Substitutions in a minibinder against a response regulator receiver domain

The target is a response regulator receiver domain-containing protein: MRPKKTILCVESNEQVLSVRTFLLETRGYKVIACETSRQALDVIQQSTPGSIDLLLTDLLLPQMDGNELVRRAKHIQPALPAMIVSGTVSSFDRAIAADAFLPKGASSAAELLERVRVLVARKRGPKKAVAPAPAYDYEPMVADQTTARAS

The starting binder has 86 residues: SAREELMRLLAVLKEELARAKRTGKAPEGLSVRVEWSDENGPSFKVIVNHEGKRYVMEFENVDDELIDALVELGMVALELLIMDRQ

The two are predicted to dock like this:
Amino acid sequence: MRPKKTILCVESNEQVLSVRTFLLETRGYKVIACETSRQALDVIQQSTPGSIDLLLTDLLLPQMDGNELVRRAKHIQPALPAMIVSGTVSSFDRAIAADAFLPKGASSAAELLERVRVLVARKRGPKKAVAPAPAYDYEPMVADQTTARAS
Amino acid sequence: SAREELMRLLAVLKEELARAKRTGKAPEGLSVRVEWSDENGPSFKVIVNHEGKRYVMEFENVDDELIDALVELGMVALELLIMDRQ
């Protein structure tokens, strides 16, 4: 029988990490909790591809933000699903590398758990027709020539 | 009992969340930790500091009703903690 789905959860605030870990565990997930992006990348580097079912990270992390974390994680394991959670976003904010982005809201814990459930159920092939995350278009930055070429 | 203390604390934090939503300001000094232990049998330890008071609650042999209450506490606490990070 298949063991529990594994969530790599990254959050710099120890209290938020503790509560989020608990909530995920009550939903039957195995949680690997990391307080830093470096710690999370070490875990990903040392893990067998497919052994982590979702990278769940806060956007606001010290030194290396969640977008950059997700980019590096997918460079190591391209098929690793990722979701970014922002607890402070009131303006347009975009997770370019992540598969989903959860903006701050009144019932964000309940939304978080539902979005995690959907993402960990997805297979690493053609996408099924599931309820989509809020659509975020990221067109304007692609039009800039110099900035777009820097990477 | 720990269950009774949990229900009282949950009611208090629900009121704090309602107030925070009206004012836009989370309570200062709120801290929440949930510790899970499986080495000596399944147990939960919940530690909350609120308004200078410390609540330490330990649970063994948790049933579905207790799990539901703990999840609700976690959801309320998480929302308050996230608001405070502004």

Every structure here is computed rather than measured, and so is every effect, which reflects how a prediction model rates the interface.

The first mutant changes the binder from V to H at position 34 and from L to W at position 81. V34, on the first strand, makes a backbone hydrogen bond to target S18 and lies against target F22, while L81, on the second helix, meets target Q15. The result is a large predicted loss, and the start remains the working design. No reliable binding arrangement emerges. Either ring could crowd the interface, but the pair does not show which.

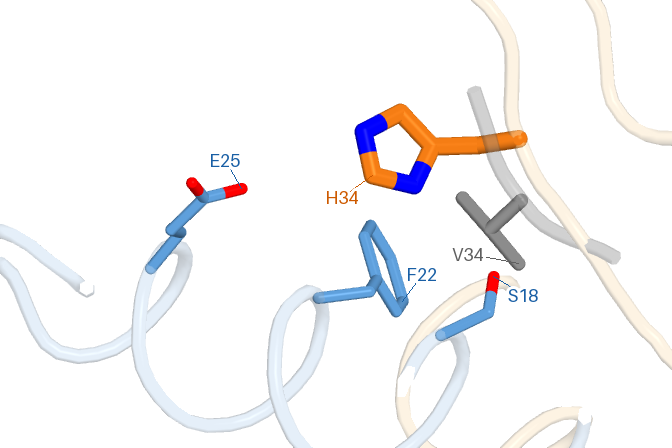
V to H at position 34, overlaid on the earlier pose, with the old side chain gray, the new one orange and target S18, F22 and E25 blue. Dashes in these pictures mark polar contacts in a single prediction; the text follows the consensus of the predictions, so the two can differ.

The next mutant combines V to L at position 32 with L to S at position 81. Both original residues contact target Q15, V32 through a backbone hydrogen bond from the first strand, and V32 also rests on target V19. The pair is predicted to be deleterious and is dropped. The binder's placement becomes uncertain, perhaps through added bulk on the strand or lost nonpolar surface on the helix.

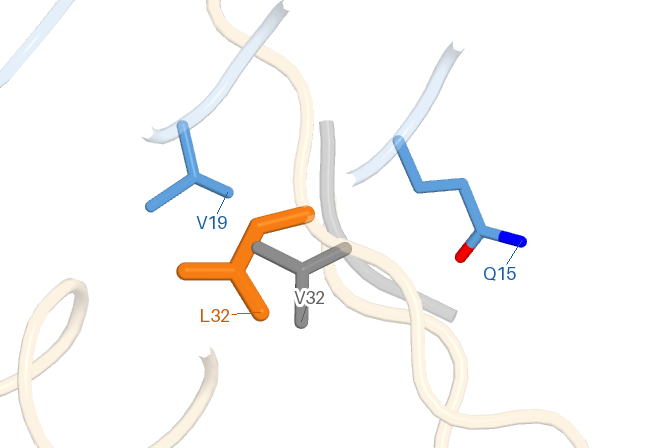
V to L at position 32, overlaid on the earlier pose beside target Q15 and V19.

R to E at position 85 reverses a charge at the end of the second helix, where R85 forms salt bridges with target E11 and D58 and leans on target N13. The substitution is predicted to be beneficial, and E85 enters the working design. The glutamate sits near those same two acidic residues, which should repel it, so these contacts do not explain the gain.

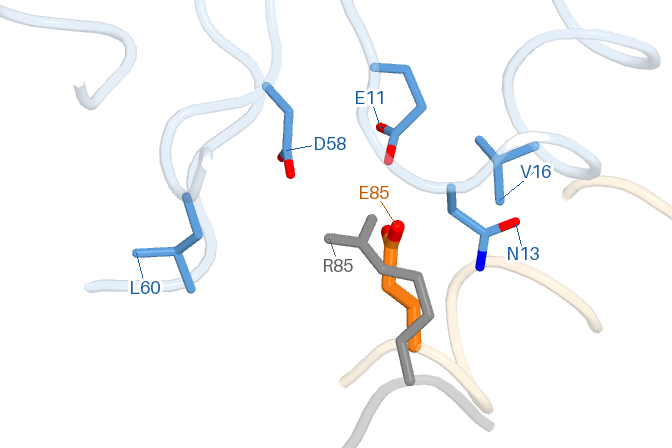
R to E at position 85, with target E11, N13, V16, D58 and L60.

Two loop residues change together, L to K at position 30 and Q to Y at position 86. L30 only grazes target Q15, as Q86 does target K104. A predicted loss follows, and neither is kept. K30 has no stable partner, while Y86 lies against target G105 and hydrogen-bonds to its backbone. The first strand gains contacts with target Q15 and V19, but binder V32 leaves target V19 and binder V34 leaves target F22. This apparent shift may cost more than the tyrosine adds.

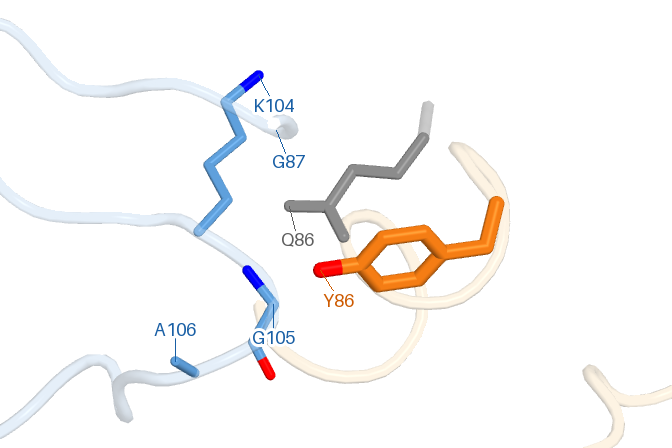
Q to Y at position 86, with target G87, K104, G105 and A106.

Another mutant carries F to Y at position 44 and E to D at position 85. F44, on the second strand, contacts target F22, and E85 lies near target E11 and D58. The combination is predicted to be neutral, leaving the working design as it is. Y44 still meets F22, and D85 stays near E11 while hydrogen-bonding to target N13, though binder L78 loses target L23. Preserving both the ring and the acid probably makes the pair tolerable.

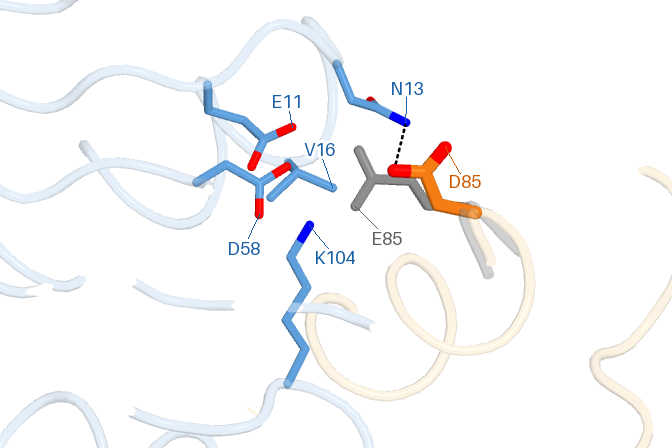
E to D at position 85, with target E11, N13, V16, D58 and K104.

L to Q at position 30 is then paired with F to L at position 44, altering a slight contact with target Q15 and the aromatic contact with target F22. This mutant is predicted to be strongly deleterious and is set aside. It cannot be placed reliably on the target. Lost ring-to-ring packing is a plausible cause, although the loop substitution may contribute.

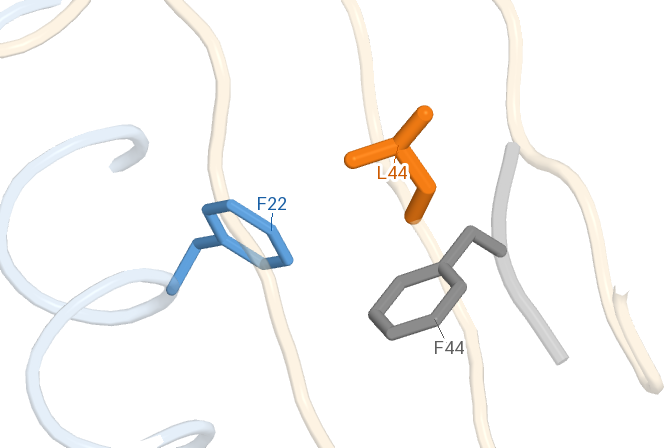
F to L at position 44, overlaid on the earlier pose beside target F22.

L to V at position 70 shortens a second-helix residue that also lies against target F22. The outcome is a predicted loss, so L70 stays. Valine still reaches F22, but binder L78 no longer meets target L23. A shorter, beta-branched side chain is less suited to a helix and may disturb how this one sits.

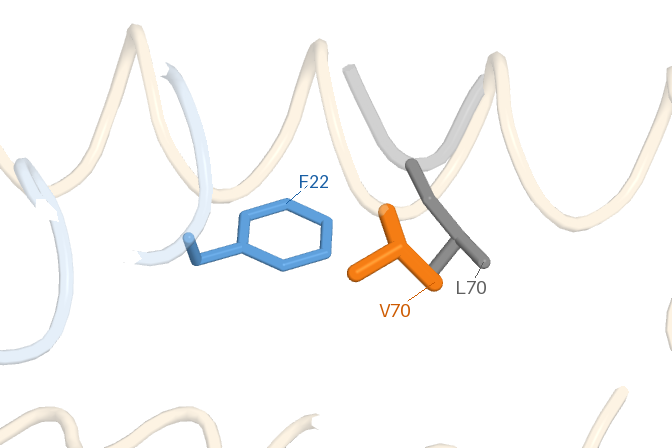
L to V at position 70, beside target F22.

L to A at position 81 trims the helix side chain that rests on target Q15. The predicted loss is large, and leucine is retained. No dependable complex is modelled. Together with the tryptophan and serine mutants, this single substitution suggests that the site needs a nonpolar group of about leucine's size.

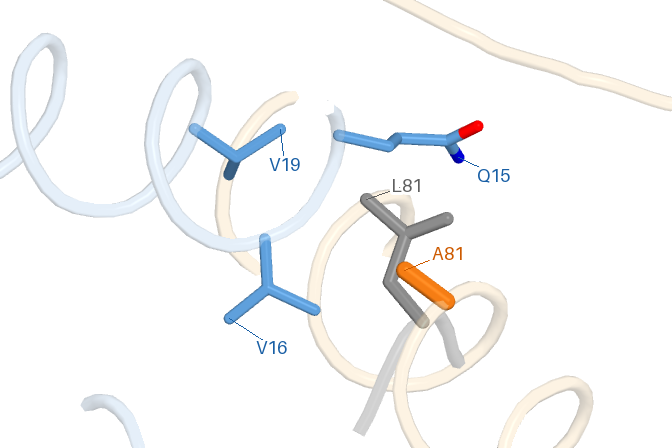
L to A at position 81, with target Q15, V16 and V19.

G to I at position 74 comes with E to H at position 85. G74, in the second helix, brushes target V19 and L23, and E85 neighbors target E11 and D58. Together they are predicted to be strongly deleterious and are discarded. The binding arrangement is unresolved. Isoleucine may obstruct the close approach that glycine allows, but removing the acid could also matter.

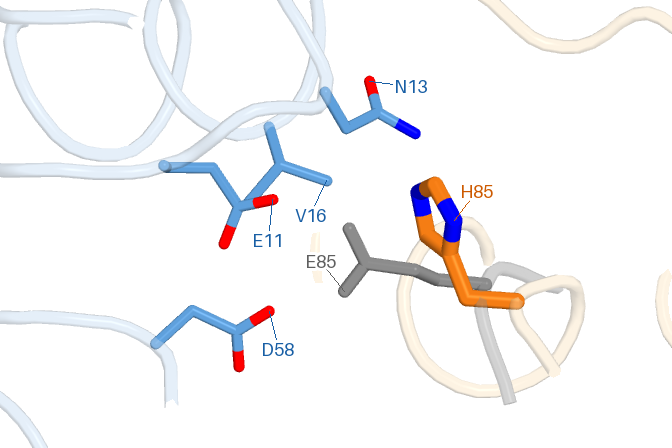
E to H at position 85, overlaid on the earlier pose near target E11, N13, V16 and D58.

On its own, E to S at position 85 removes the negative charge beside target E11 and D58. This gives a predicted loss, and E85 remains. Serine makes only a glancing contact with target N13, and binder L78 loses target A109. Since glutamate outranks both arginine and serine, an acid seems preferred here, possibly because target K104 is nearby.

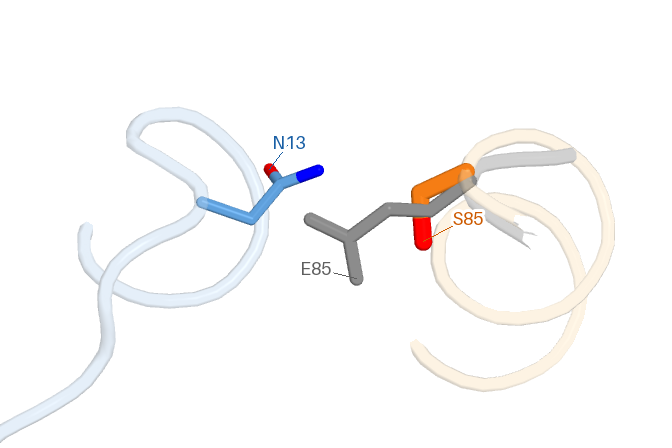
E to S at position 85 near target N13, with the old binder overlaid on the new pose.

V to A at position 34 shrinks the strand residue that bonds to target S18 and touches target F22. It is predicted to be deleterious and is not adopted. Alanine still contacts F22, but the backbone hydrogen bond disappears, as does the contact of binder L78 with target A109. A fuller side chain may help hold the backbone in place for bonding.

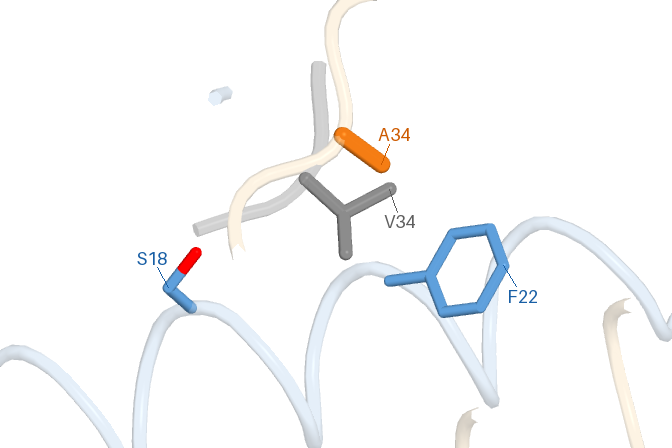
V to A at position 34, with target S18 and F22.

I to F at position 82 enlarges a second-helix residue that just reaches target R20. The mutant shows a predicted loss, so I82 is kept. The ring settles against target V16 and K104, but binder L78 loses target L23 and A109, and binder E79 loses target S108. The new packing appears to come at the expense of contacts a turn earlier in the helix.

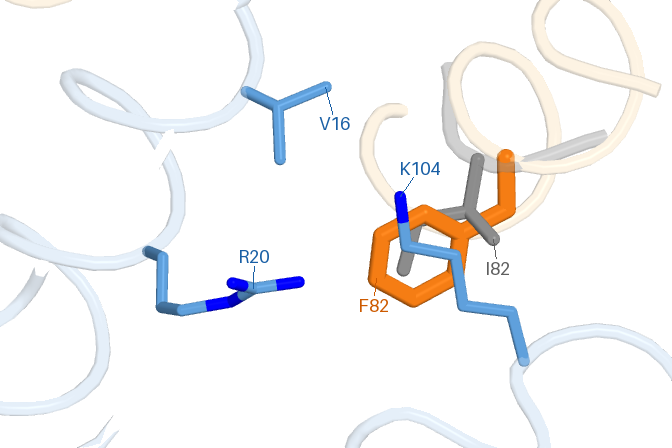
I to F at position 82, with target V16, R20 and K104.

L to T at position 30 puts a small polar residue in the loop, where leucine skims target Q15. The substitution is predicted to be deleterious and is left behind. T30 makes no lasting target contact, while binder V32 loses target V19 and binder L78 loses target A109. As lysine and glutamine also occur in lower-ranked mutants, leucine may act indirectly by supporting the adjoining strand.

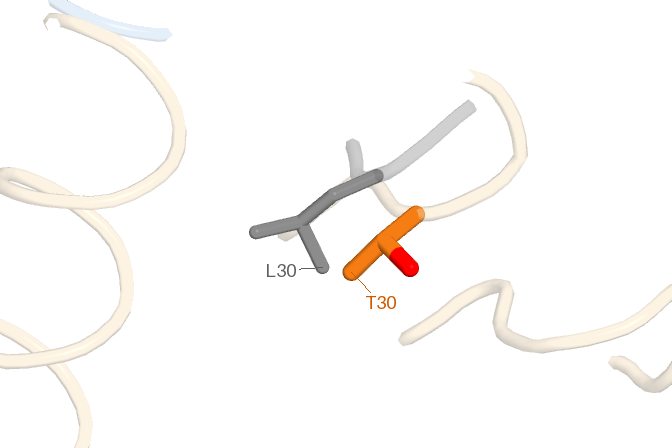
L to T at position 30, with no target residue close enough to draw.

V to N at position 32 introduces an amide where valine rests on target V19 and makes a backbone hydrogen bond to target Q15. A large predicted loss results, and valine stays. The mutant has no well-defined position on the target, probably because a polar amide is a poor partner for the nonpolar V19.

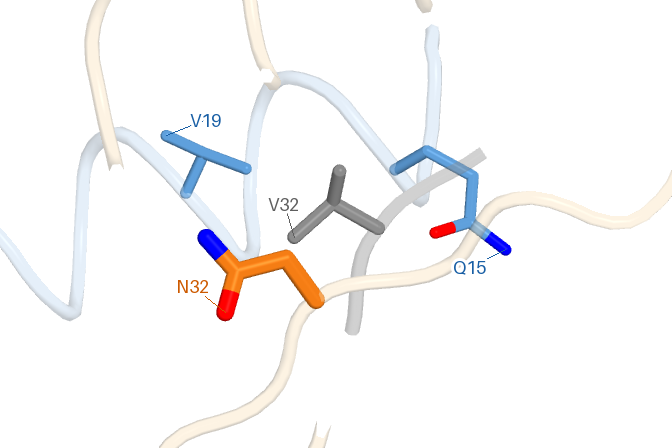
V to N at position 32, with target Q15 and V19.

F to Y at position 44 returns, now with L to A at position 78. F44 contacts target F22, and L78 reaches from the second helix to target V16, V19, L23 and A109. The pair is predicted to be strongly deleterious, and the working design is unchanged. No convincing complex emerges. Tyrosine's earlier tolerance points toward lost leucine packing, though neither substitution is isolated here.

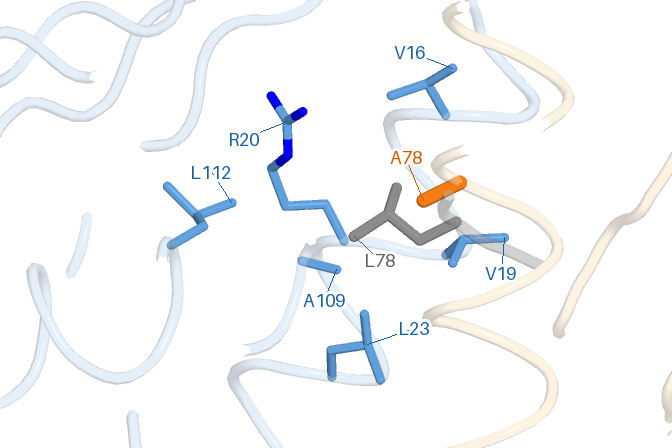
L to A at position 78, with target V16, V19, R20, L23, A109 and L112.

The following mutant joins V to M at position 34 with I to H at position 67. V34 contacts target S18 and F22, whereas I67, in the second helix, has no consistent target partner. The predicted gain is large, and both substitutions enter the working design. M34 preserves the backbone bond to S18 and spans target V19 and F22, while H67 lightly touches target T26 and binder E79 loses target S108. Flexible methionine may cover the nonpolar patch more fully, but its share cannot be separated from that of histidine.

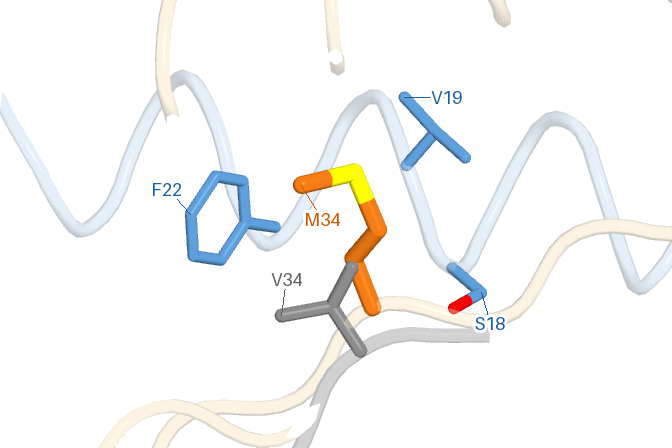
V to M at position 34, with target S18, V19 and F22.

D to M at position 84 replaces a second-helix residue with no persistent target contact. This is predicted to be beneficial, and M84 is carried forward. Methionine has no regular partner on the target either, so contacts offer no explanation. Its greater tendency to form a helix may steady this end of the binder.

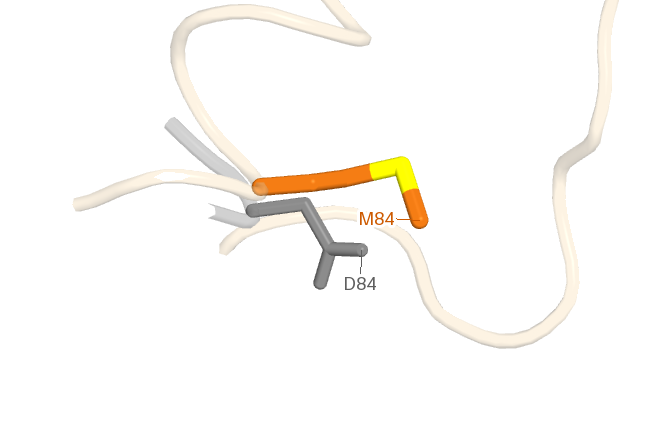
D to M at position 84, with no target residue near enough to show.

L to A at position 78 is now made alone, in a working design where L78 lies against target V16 and V19. It brings a predicted loss, and leucine is retained. The binder stays in place, but alanine scarcely reaches V19, which suggests that the larger side chain supplies useful packing. The loss is milder than in the earlier pair, perhaps because F44 is intact or the newer substitutions compensate.

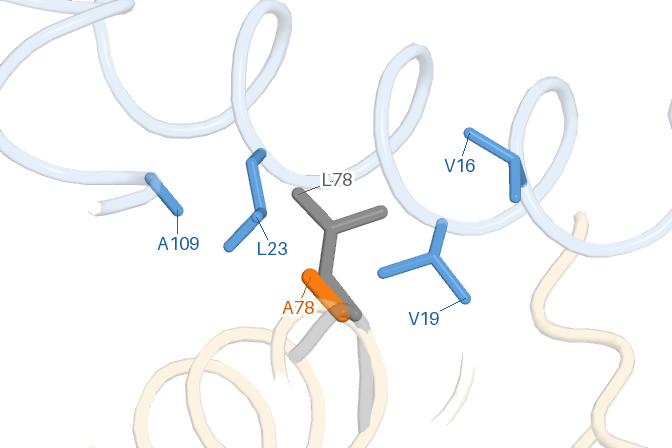
L to A at position 78, with target V16, V19, L23 and A109.

G to K at position 74 adds a long, charged side chain where glycine passes close to target V19 and L23. The substitution is predicted to be strongly deleterious, so G74 remains. The binder has no reliable placement. Both lysine and the earlier isoleucine mutant are consistent with too little room for a bulky group, and lysine would also bring charge to a nonpolar surface.

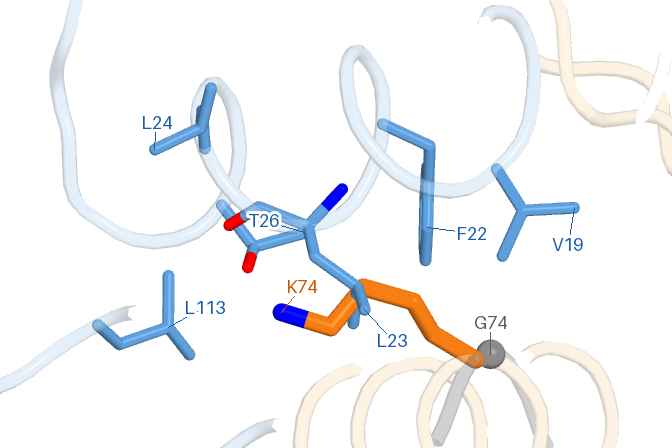
G to K at position 74, overlaid on the earlier pose among target V19, F22, L23, L24, T26 and L113.

The best design overall carries M34, H67, M84 and E85, and shows a large predicted gain over the start, with a confidently modelled interface: SAREELMRLLAVLKEELARAKRTGKAPEGLSVRMEWSDENGPSFKVIVNHEGKRYVMEFENVDDELHDALVELGMVALELLIMMEQ

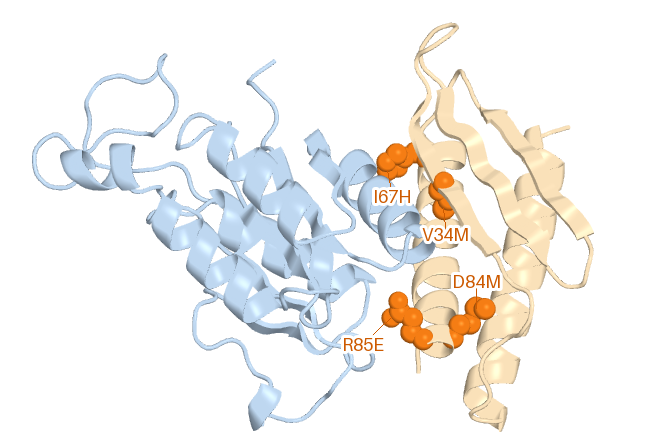
The final complex, with the target pale blue, the binder pale orange and side chains that differ from the start as orange spheres.

The predictions favor a binder that covers the target's nonpolar helical surface at V16, V19, F22 and L23. On the binder's first strand, positions 32 and 34 combine backbone hydrogen bonds to target Q15 and S18 with nonpolar packing, best supplied by V32 and by M34, the latter tested only alongside H67. An aromatic ring at position 44 and leucine at 70 surround target F22. Along the second helix, M75 covers target L23, A109 and A110, leucines are favored at 78 and 81, and glycine at 74 appears to permit a close approach.

At the edges of the best model, binder R33 forms a salt bridge with target E14, and binder H67 hydrogen-bonds to the backbone of target T26, which binder V71 also touches. Position 85 favors an acid, with E85 hydrogen-bonding to target N13 and pairing with target K104 despite the nearby target E11. Binder L30 and M84 are preferred even with little or no direct contact. The predictions disfavor a polar residue at 30 or 32, smaller side chains at 34, 70, 78 and 81, and added bulk at 74 or 82.